Mutating a minibinder against a DUF6578 protein

The binder covers a mixed surface on a DUF6578 domain-containing protein from Streptomyces: a helical patch bearing tryptophan, glutamate and cysteine, with aromatic loops and charged strands around it. All structures and binding outcomes here come from a prediction model, and none from experiment.

Target sequence: MALWKVMYAGWEMECCGDPFSVGDEVSWPLSLREPEPADTDLSTVEGPVERRDVEMEGICWVIRSGSLSALWPGEVPAGKAVDTNPVRLTGLLEVDRHGPGPRELPPTTGTVRRIQLVTSGYRFDPAEAAYERVPGARWLREVPTCPKWFDSRAPYGKRAPAAGDHYRSESGVLVDLEIADG

Starting binder, 71 residues: GELKVEVKQEGKVLFIEAREEGFLAVVLPIPSGEWRVYALRSENRDVVLLPDVPTLKDALQQVEDFLRRHQ

In silico complex, binder last:
């Protein structure tokens, strides 16, 4: 058994998820998303990769480690015999119910061991005309059950955003998921 | 060229998608009776919450405005 950090985004839960509790067995389609500067709690998955032809996305990859399966939408080095040699990929392991590939990917089954409600900080970047996640502005609160609805407080409906404007929003849950090694 | 989008409905939830990029937005009714919009910012693939609005028509307008700004 191995313990994995899995992000369950609040929007995925609100639209289409069923709440769950510590101790539950769950079965989720997972993706390993390429990391961004504000991401934390990354996972490194080492194992075989399999090429998949995804109708809406073209070619994607599935990486496996024991009973963990995750879609990798990024590149895999072309000079390697990827179907016969393990690769090592690092990213944010997340539930992905509505991306281009997960409907064709078998879900990963595991036992929920810990649930942490994630609050993220955002700051307006006028160069991007958008709120960006602030590295390190992240708060975790342990909860026994994942909520269906999150406190998603975006400051819309005010004056146009200005440089330095910020807000905090519940953005999902971070789950410790216990998955079989093999 | 122009991005071709489709609207797919799963229950009460609407997904706005493009063939080459997957989903671009999701629109769902929330318990208050309002409509919530999550939109994808393609540069970094972050999902952004837009304002809750009273009608589906307003929510779809928000999606259209967002996609025009962030194509």
């Amino acid at each position: 058994m191995a313990l994995w950090k899995v992000m369950y985004a609040g929007w995925e839960m609100e639209c289409c998820g069923d709440p769950f509790s510590v101790g539950d067995e769950v079965s989720w389609p997972l993706s390993l998303r390429e990391p961004e500067p504000a991401d934390t709690d990354l996972s490194t998955v080492e194992g075989p990769v399999e090429r998949r032809d995804v109708e809406m996305e073209g070619i994607c990859w599935v990486i496996r480690s024991g009973s963990l399966s995750a879609l990798w939408p990024g590149e895999v080095p072309a000079g390697k015999a990827v179907d016969t040699n393990p690769v090592r990929l690092t990213g944010l392991l997340e539930v992905d119910r509505h991306g281009p590939g997960p409907r064709e990917l078998p879900p990963t089954t595991g036992t929920v061991r810990r649930i942490q409600l994630v609050t993220s900080g955002y700051r307006f970047d006028p160069a991007e005309a958008a709120y960006e996640r602030v590295p390190g502005a992240r708060w975790l609160r342990e909860v026994p059950t994942c909520p269906k609805w999150f406190d998603s407080r975006a400051p819309y409906g005010k004056r146009a955003p200005a440089a330095g404007d910020h807000y905090r929003s519940e953005s999902g849950v971070l789950v410790d998921l216990e998955i079989a090694d093999g | 060229g122009e991005l071709k989008v489709e609207v797919k409905q799963e229950g009460k939830v609407l997904f706005i998608e493009a063939r080459e990029e997957g989903f671009l937005a999701v629109v769902l009714p929330i318990p208050s009776g309002e409509w919530r919009v999550y939109a994808l910012r393609s540069e970094n693939r972050d999902v952004v919450l837009l304002p809750d609005v009273p009608t589906l028509k307003d929510a779809l307008q928000q999606v259209e405005d967002f996609l025009r700004r962030h194509q």

The binder meets this surface mainly with its strands, which lie against target W11, E14, C15 and W149. Each design mutates the template, meaning the best binder so far, and is compared with it. Mutations always refer to the binder.

Design 1. What does F15N/R36N/D46Q do? Binder F15 rests on target C15, C16 and H98, R36 forms a salt bridge with target E14, and D46 pairs with target R133 while lying near the like-charged E132. Result: Computed binding goes down, and the starting binder remains the template. N15 and Q46 only graze the target, and N36 has no steady partner. Neutral amides probably cannot replace the lost ring and charges.

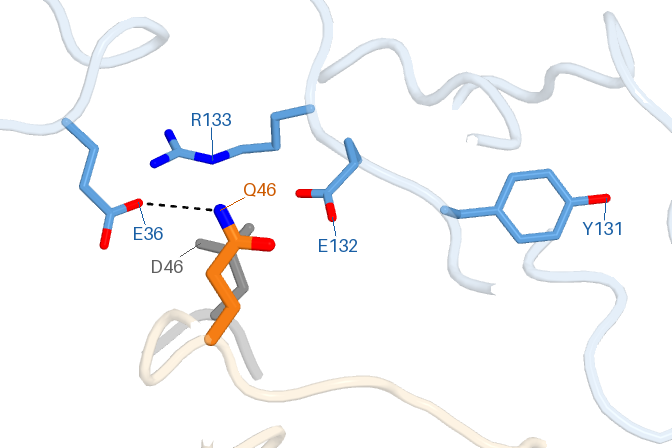
D46Q near target Y131, E132 and R133, with the old side chain gray, the new one orange and target residues blue. In every panel, a dashed line is a polar contact in that particular model; a bond that most other predictions lack is treated as absent in the text.

Design 2. How does E10R/P31Y/D46Q fare? Binder E10 has no steady contact, P31 sits on target W149, and D46 pairs with target R133. Result: This is a poorer predicted binder. R10 finds no partner and Y31 still meets W149, but Q46 gives up the salt bridge. That loss or the replacement of proline could be responsible.

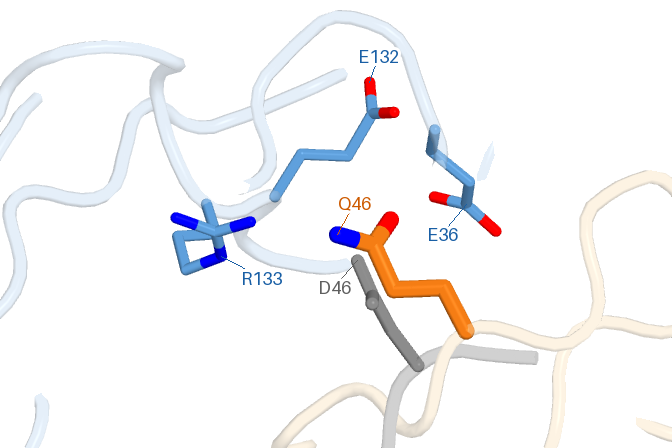
D46Q beside target E36, E132 and R133.

Design 3. What follows from R36W/R45K/L49V? Binder R36 pairs with target E14, R45 brushes target E36, and L49 lies against target S152. Result: The design is far less likely to bind, by the model, and cannot be placed reliably on the target. Trading a charged partner of E14 for a bulky ring is a plausible cause, though it is not tested alone.

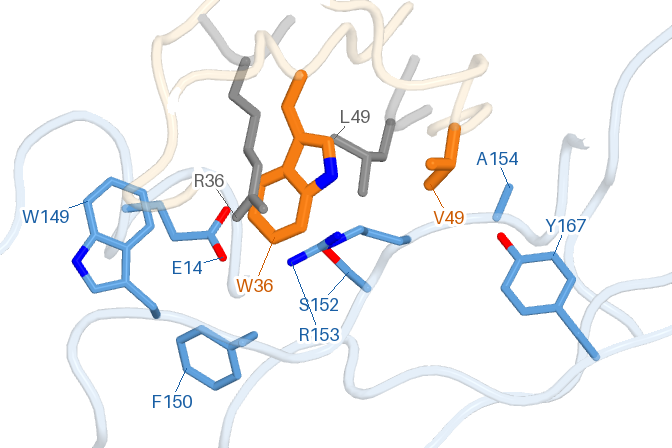
R36W and L49V among target E14, W149, F150 and S152.

Design 4. What is the effect of E10K/P31R/H70Y? Binder E10 is free of the target, P31 contacts target W149, and helix residue H70 grazes target A129. Result: Computed binding falls sharply. The binder shifts, K10 reaches target C16, R31 stays on W149 and Y70 has no steady partner. Binder F23, L28 and P51 lose their hold on target W11, W149 and Y156 respectively, which may outweigh the new contact.

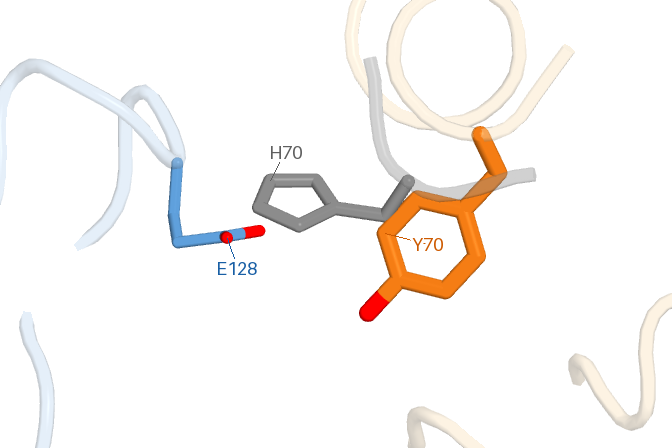
H70Y near target E128, with the old binder laid onto the new pose.

Design 5. How does the model treat F15R/R36D/V47Y? Binder F15 covers target C15, C16 and H98, R36 pairs with target E14, and V47 touches target W11. Result: The set is predicted to be very damaging, with no trustworthy binding position. D36 would put a negative charge near E14, so repulsion is one possible reason.

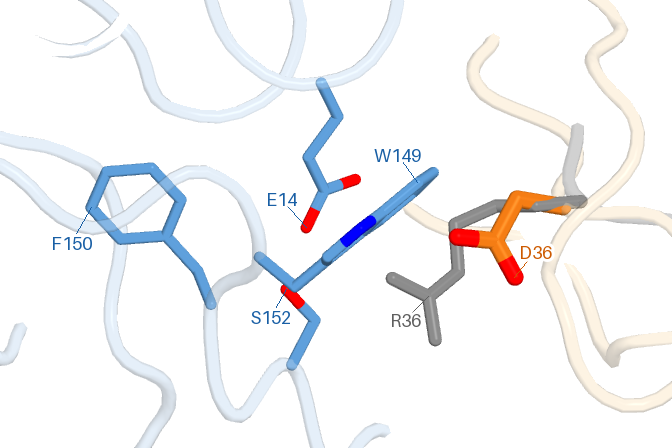
R36D near target E14 and W149, with the variant laid onto the earlier design's pose.

Design 6. What happens with V13F/Y38R/N44K? Binder V13 contacts target C15, Y38 lies on target W11 and E14 and hydrogen-bonds to the latter, and N44 brushes target E36. Result: These mutations are expected to hurt. In a shifted pose, F13 keeps C15 and K44 has no steady contact. R38 keeps W11 but leaves E14 to hydrogen-bond with target S152, perhaps a poor exchange.

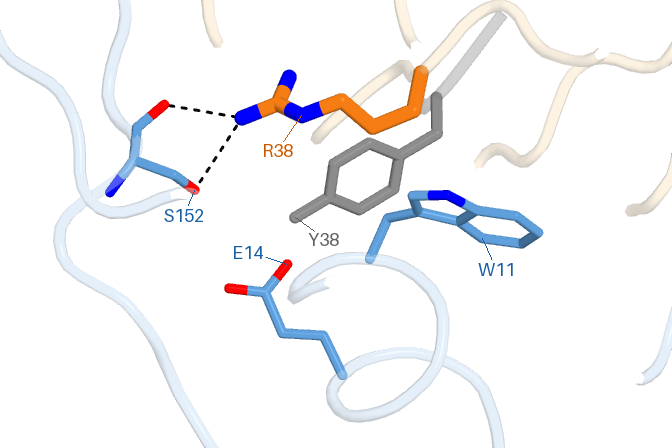
Y38R with target W11, E14 and S152.

Design 7. What does E10R/A18N/R41K change? Binder E10 has no steady partner, A18 grazes target M56, and R41 forms a salt bridge with target E132. Result: The set is predicted to be tolerated, with no real gain, so the template stays. R10 brushes target C16 and N18 loses its faint contact. K41 preserves the salt bridge, suggesting that either positive side chain serves here.

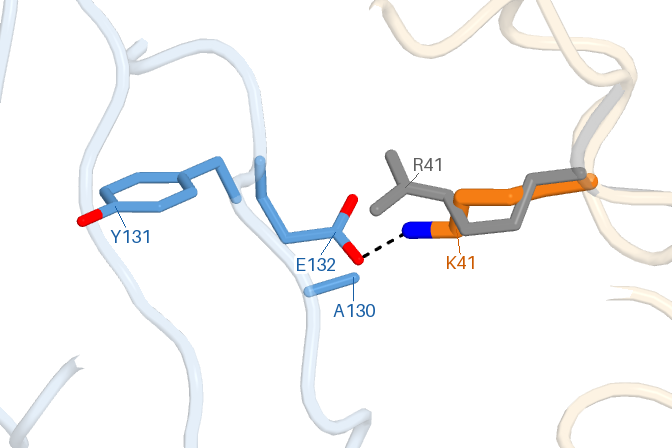
R41K beside target A130, Y131 and E132.

Design 8. Where does R19W/P31W/R41Y lead? Binder R19 lightly touches target M56, P31 rests on target W149, and R41 pairs with target E132. Result: By the model, binding is less likely. W31 still meets W149, but W19 and Y41 find no steady partners. The missing salt bridge probably contributes, since tyrosine has no positive charge to offer.

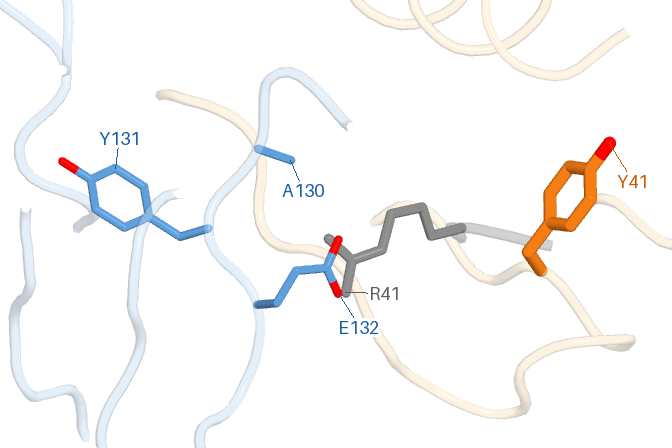
R41Y beside target A130, Y131 and E132.

Design 9. How does E10T/L49Y/L50W compare? Binder L49 contacts target S152, while E10 and L50 have no steady partners. Result: Computed binding is about the same, and the template is retained. The pose shifts, T10 stays free, Y49 keeps S152 and makes a backbone hydrogen bond to target Y156, and W50 grazes target R153 and Y156. This edge strand seems to accommodate large rings without benefiting.

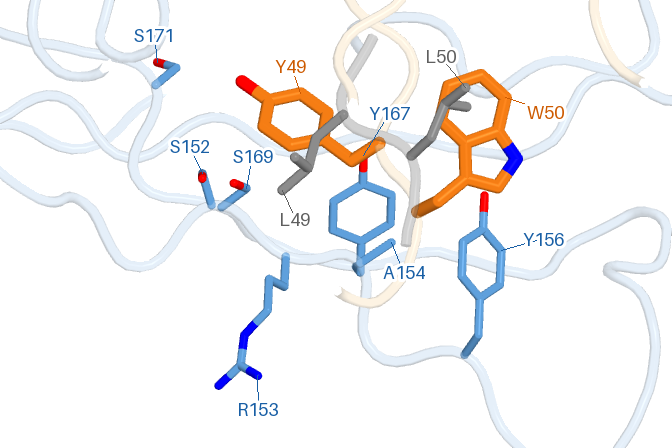
L49Y and L50W near target S152, R153, A154 and Y156.

Design 10. What comes of E10S/P31D/Y38F? Binder E10 is free, P31 sits on target W149, and Y38 contacts target W11 and hydrogen-bonds to E14. Result: This is a much poorer predicted binder. The pose moves, S10 grazes target C15, and binder L28, I30 and D31 all lose W149. F38 keeps W11 but lacks the hydroxyl that bonded to E14. Both losses probably matter.

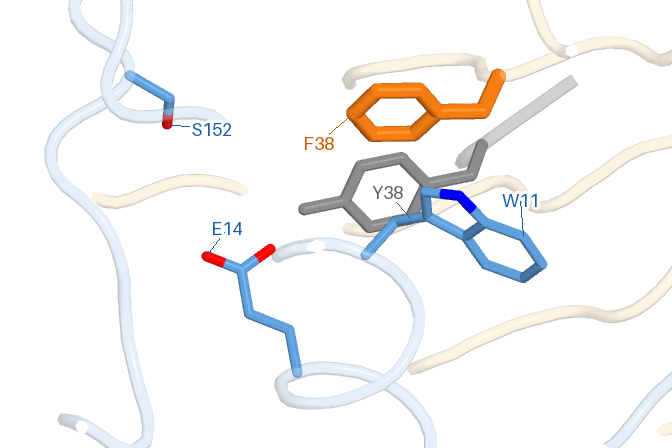
Y38F with target W11, E14 and S152.

Design 11. What does R45H do alone? Binder R45, in a loop, only brushes target E36. Result: Computed binding hardly changes, and the template stands. H45 brushes target R33 instead. With such light contact either way, the arginine's charge appears dispensable.

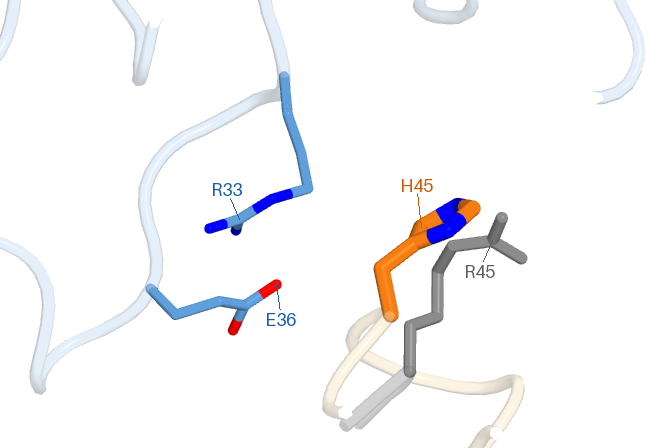
R45H near target R33 and E36.

Design 12. What does V13W do alone? Binder V13, on the second strand, lies against target C15. Result: The mutation is predicted to be highly damaging, leaving no reliable placement. Tryptophan is probably too large for this spot against the target helix.

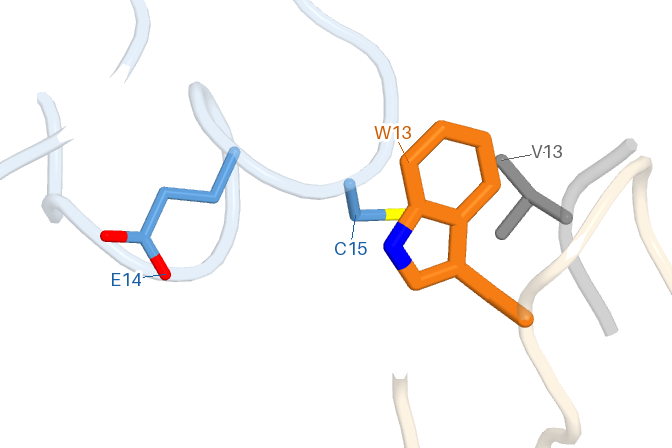
V13W beside target E14 and C15.

Design 13. How does L49M/L50V/F66W fare? Binder L49 touches target S152, while L50 and helix residue F66 have no steady contacts. Result: Computed binding goes up, and this design becomes the template. M49 keeps S152, V50 grazes target A154 and Y156, and W66 grazes target A129 and A130. Binder R19 gains a salt bridge to target E57, and R36 a hydrogen bond to the backbone of target F150, although F23 and V47 leave target W11. Better overall seating may explain the gain, which cannot be assigned to one mutation.

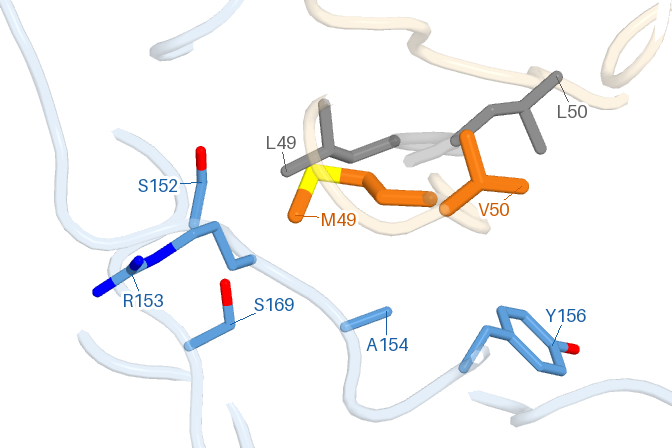
L49M and L50V near target S152, R153, A154 and Y156.

Design 14. What is the effect of R19K/L28F/R45H? Binder R19 now pairs with target E57, L28 contacts target E14, C15 and W149, and R45 grazes target W11. Result: This is a better predicted binder and the new template. K19 keeps the salt bridge, F28 keeps leucine's partners, and H45 settles against target R33. Binder D52 also pairs with target R153, while R36 loses its bond to target F150. The larger F28 may fill its space more fully, but it is not tested alone.

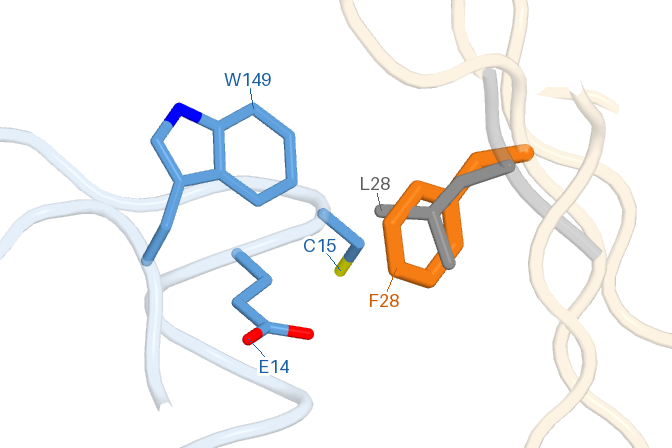
L28F among target E14, C15 and W149.

Design 15. What happens with F15A/I30M/N44V? Binder F15 rests on target H98, I30 contacts target W149, and N44 brushes target E36. Result: Computed binding drops steeply. M30 keeps W149 and V44 grazes target E36 and E132, but A15 no longer reaches the target. Removing the ring is the likeliest cause.

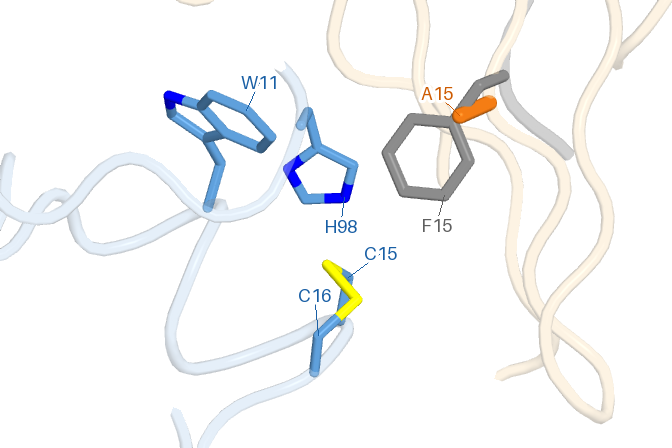
F15A with target W11, C15, C16 and H98.

Design 16. What does P31K do alone? Binder P31 sits in a loop against target W149. Result: The mutation is expected to hurt badly. K31 loses W149, and binder D52 loses contact with target R153. Earlier replacements of P31 also came with predicted losses, even when they still touched W149, so proline's compact shape or loop rigidity probably matters beyond contact alone.

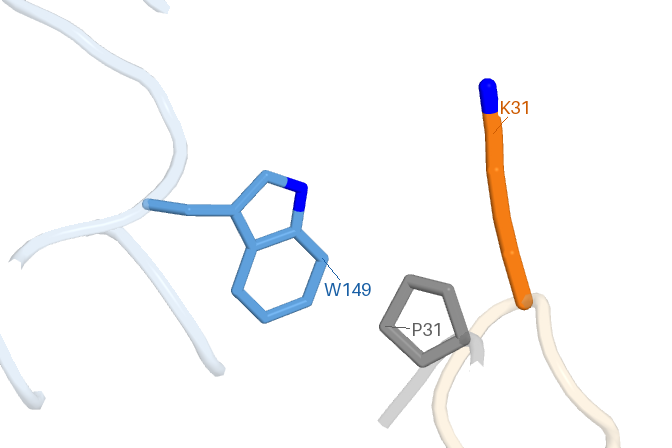
P31K beside target W149.

Design 17. How does V13I/R36N/M49L compare? Binder V13 touches target C15 and C16, R36 pairs with target E14 near the like-charged R153, and M49 contacts target S152 and R153. Result: The design is much less likely to bind, by the model, which finds no dependable position for it. Losing the E14 salt bridge is again a suspect, though extra bulk at 13 and the return to L49 may contribute.

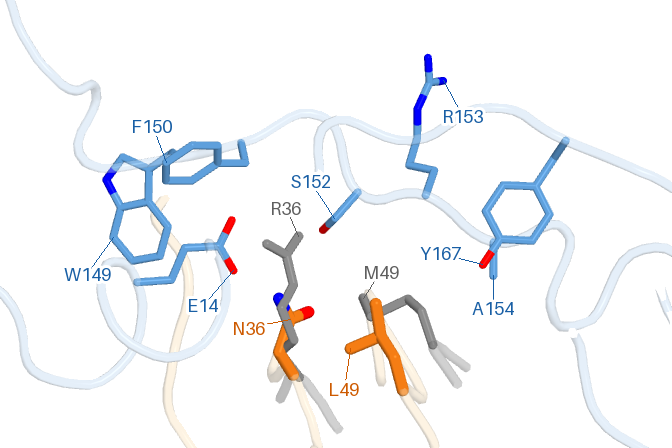
M49L and R36N among target E14, W149, S152 and R153.

Design 18. What does P51V do alone? Binder P51, in the edge strand, lies against target Y156. Result: The mutation is predicted to be advantageous and is kept. V51 retains Y156, and binder R36 gains hydrogen bonds to target S152 and the backbone of F150, while V13 leaves target C16 and H45 leaves target R33. Valine suits a strand better than proline does, which may improve the seating.

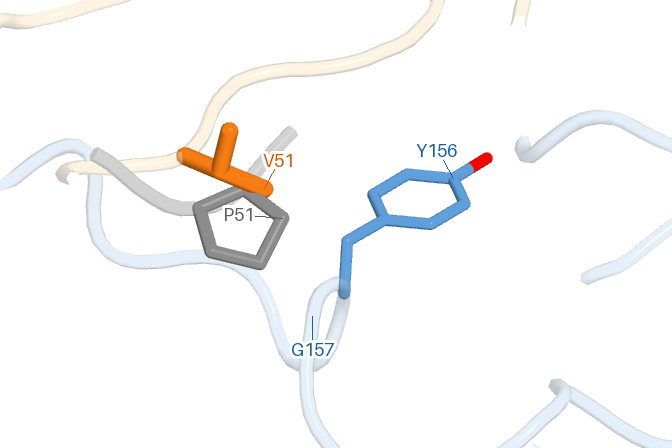
P51V next to target Y156 and G157.

Design 18 is the best overall, carrying R19K/L28F/R45H/L49M/L50V/P51V/F66W. It is a far better predicted binder than the start, and its modelled interface is confident.

Final binder: GELKVEVKQEGKVLFIEAKEEGFLAVVFPIPSGEWRVYALRSENHDVVMVVDVPTLKDALQQVEDWLRRHQ

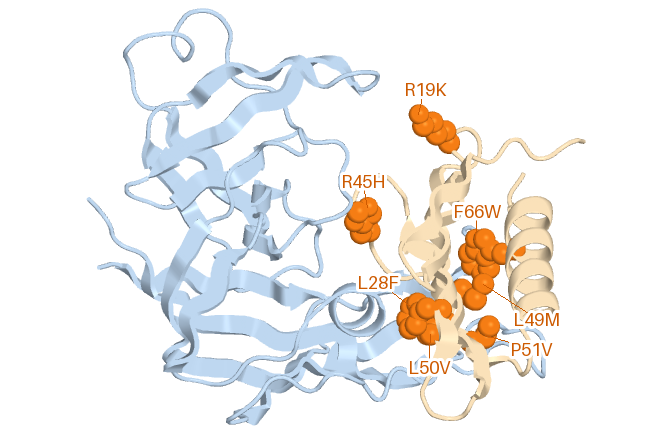
The final complex, with the target pale blue, the binder pale orange and side chains that differ from the start as orange spheres.

For this target, the predictions favor a hydrophobic strand face with well-placed polar partners. On the binder, that means a small valine at 13 against target C15, phenylalanine at 15 against target H98, and F28, I30 and P31 around target W149. Binder V26, Y38 and L40 cover target W11, while R36 and the Y38 hydroxyl engage target E14.

Around this core, the predictions favor positive residues at binder 19 and 41, facing target E57 and E132, and aspartate at 46, facing target R133. They also favor M49, V50 and V51 along target S152 and Y156, with W66 on target A130. Binder position 45 accepts arginine or histidine.

The clearest changes to avoid are tryptophan at binder 13 and lysine in place of P31, each strongly damaging on its own in the model. Replacing binder F15, R36, Y38 or D46 also always comes with lower computed binding, although those mutations are only tested in combination.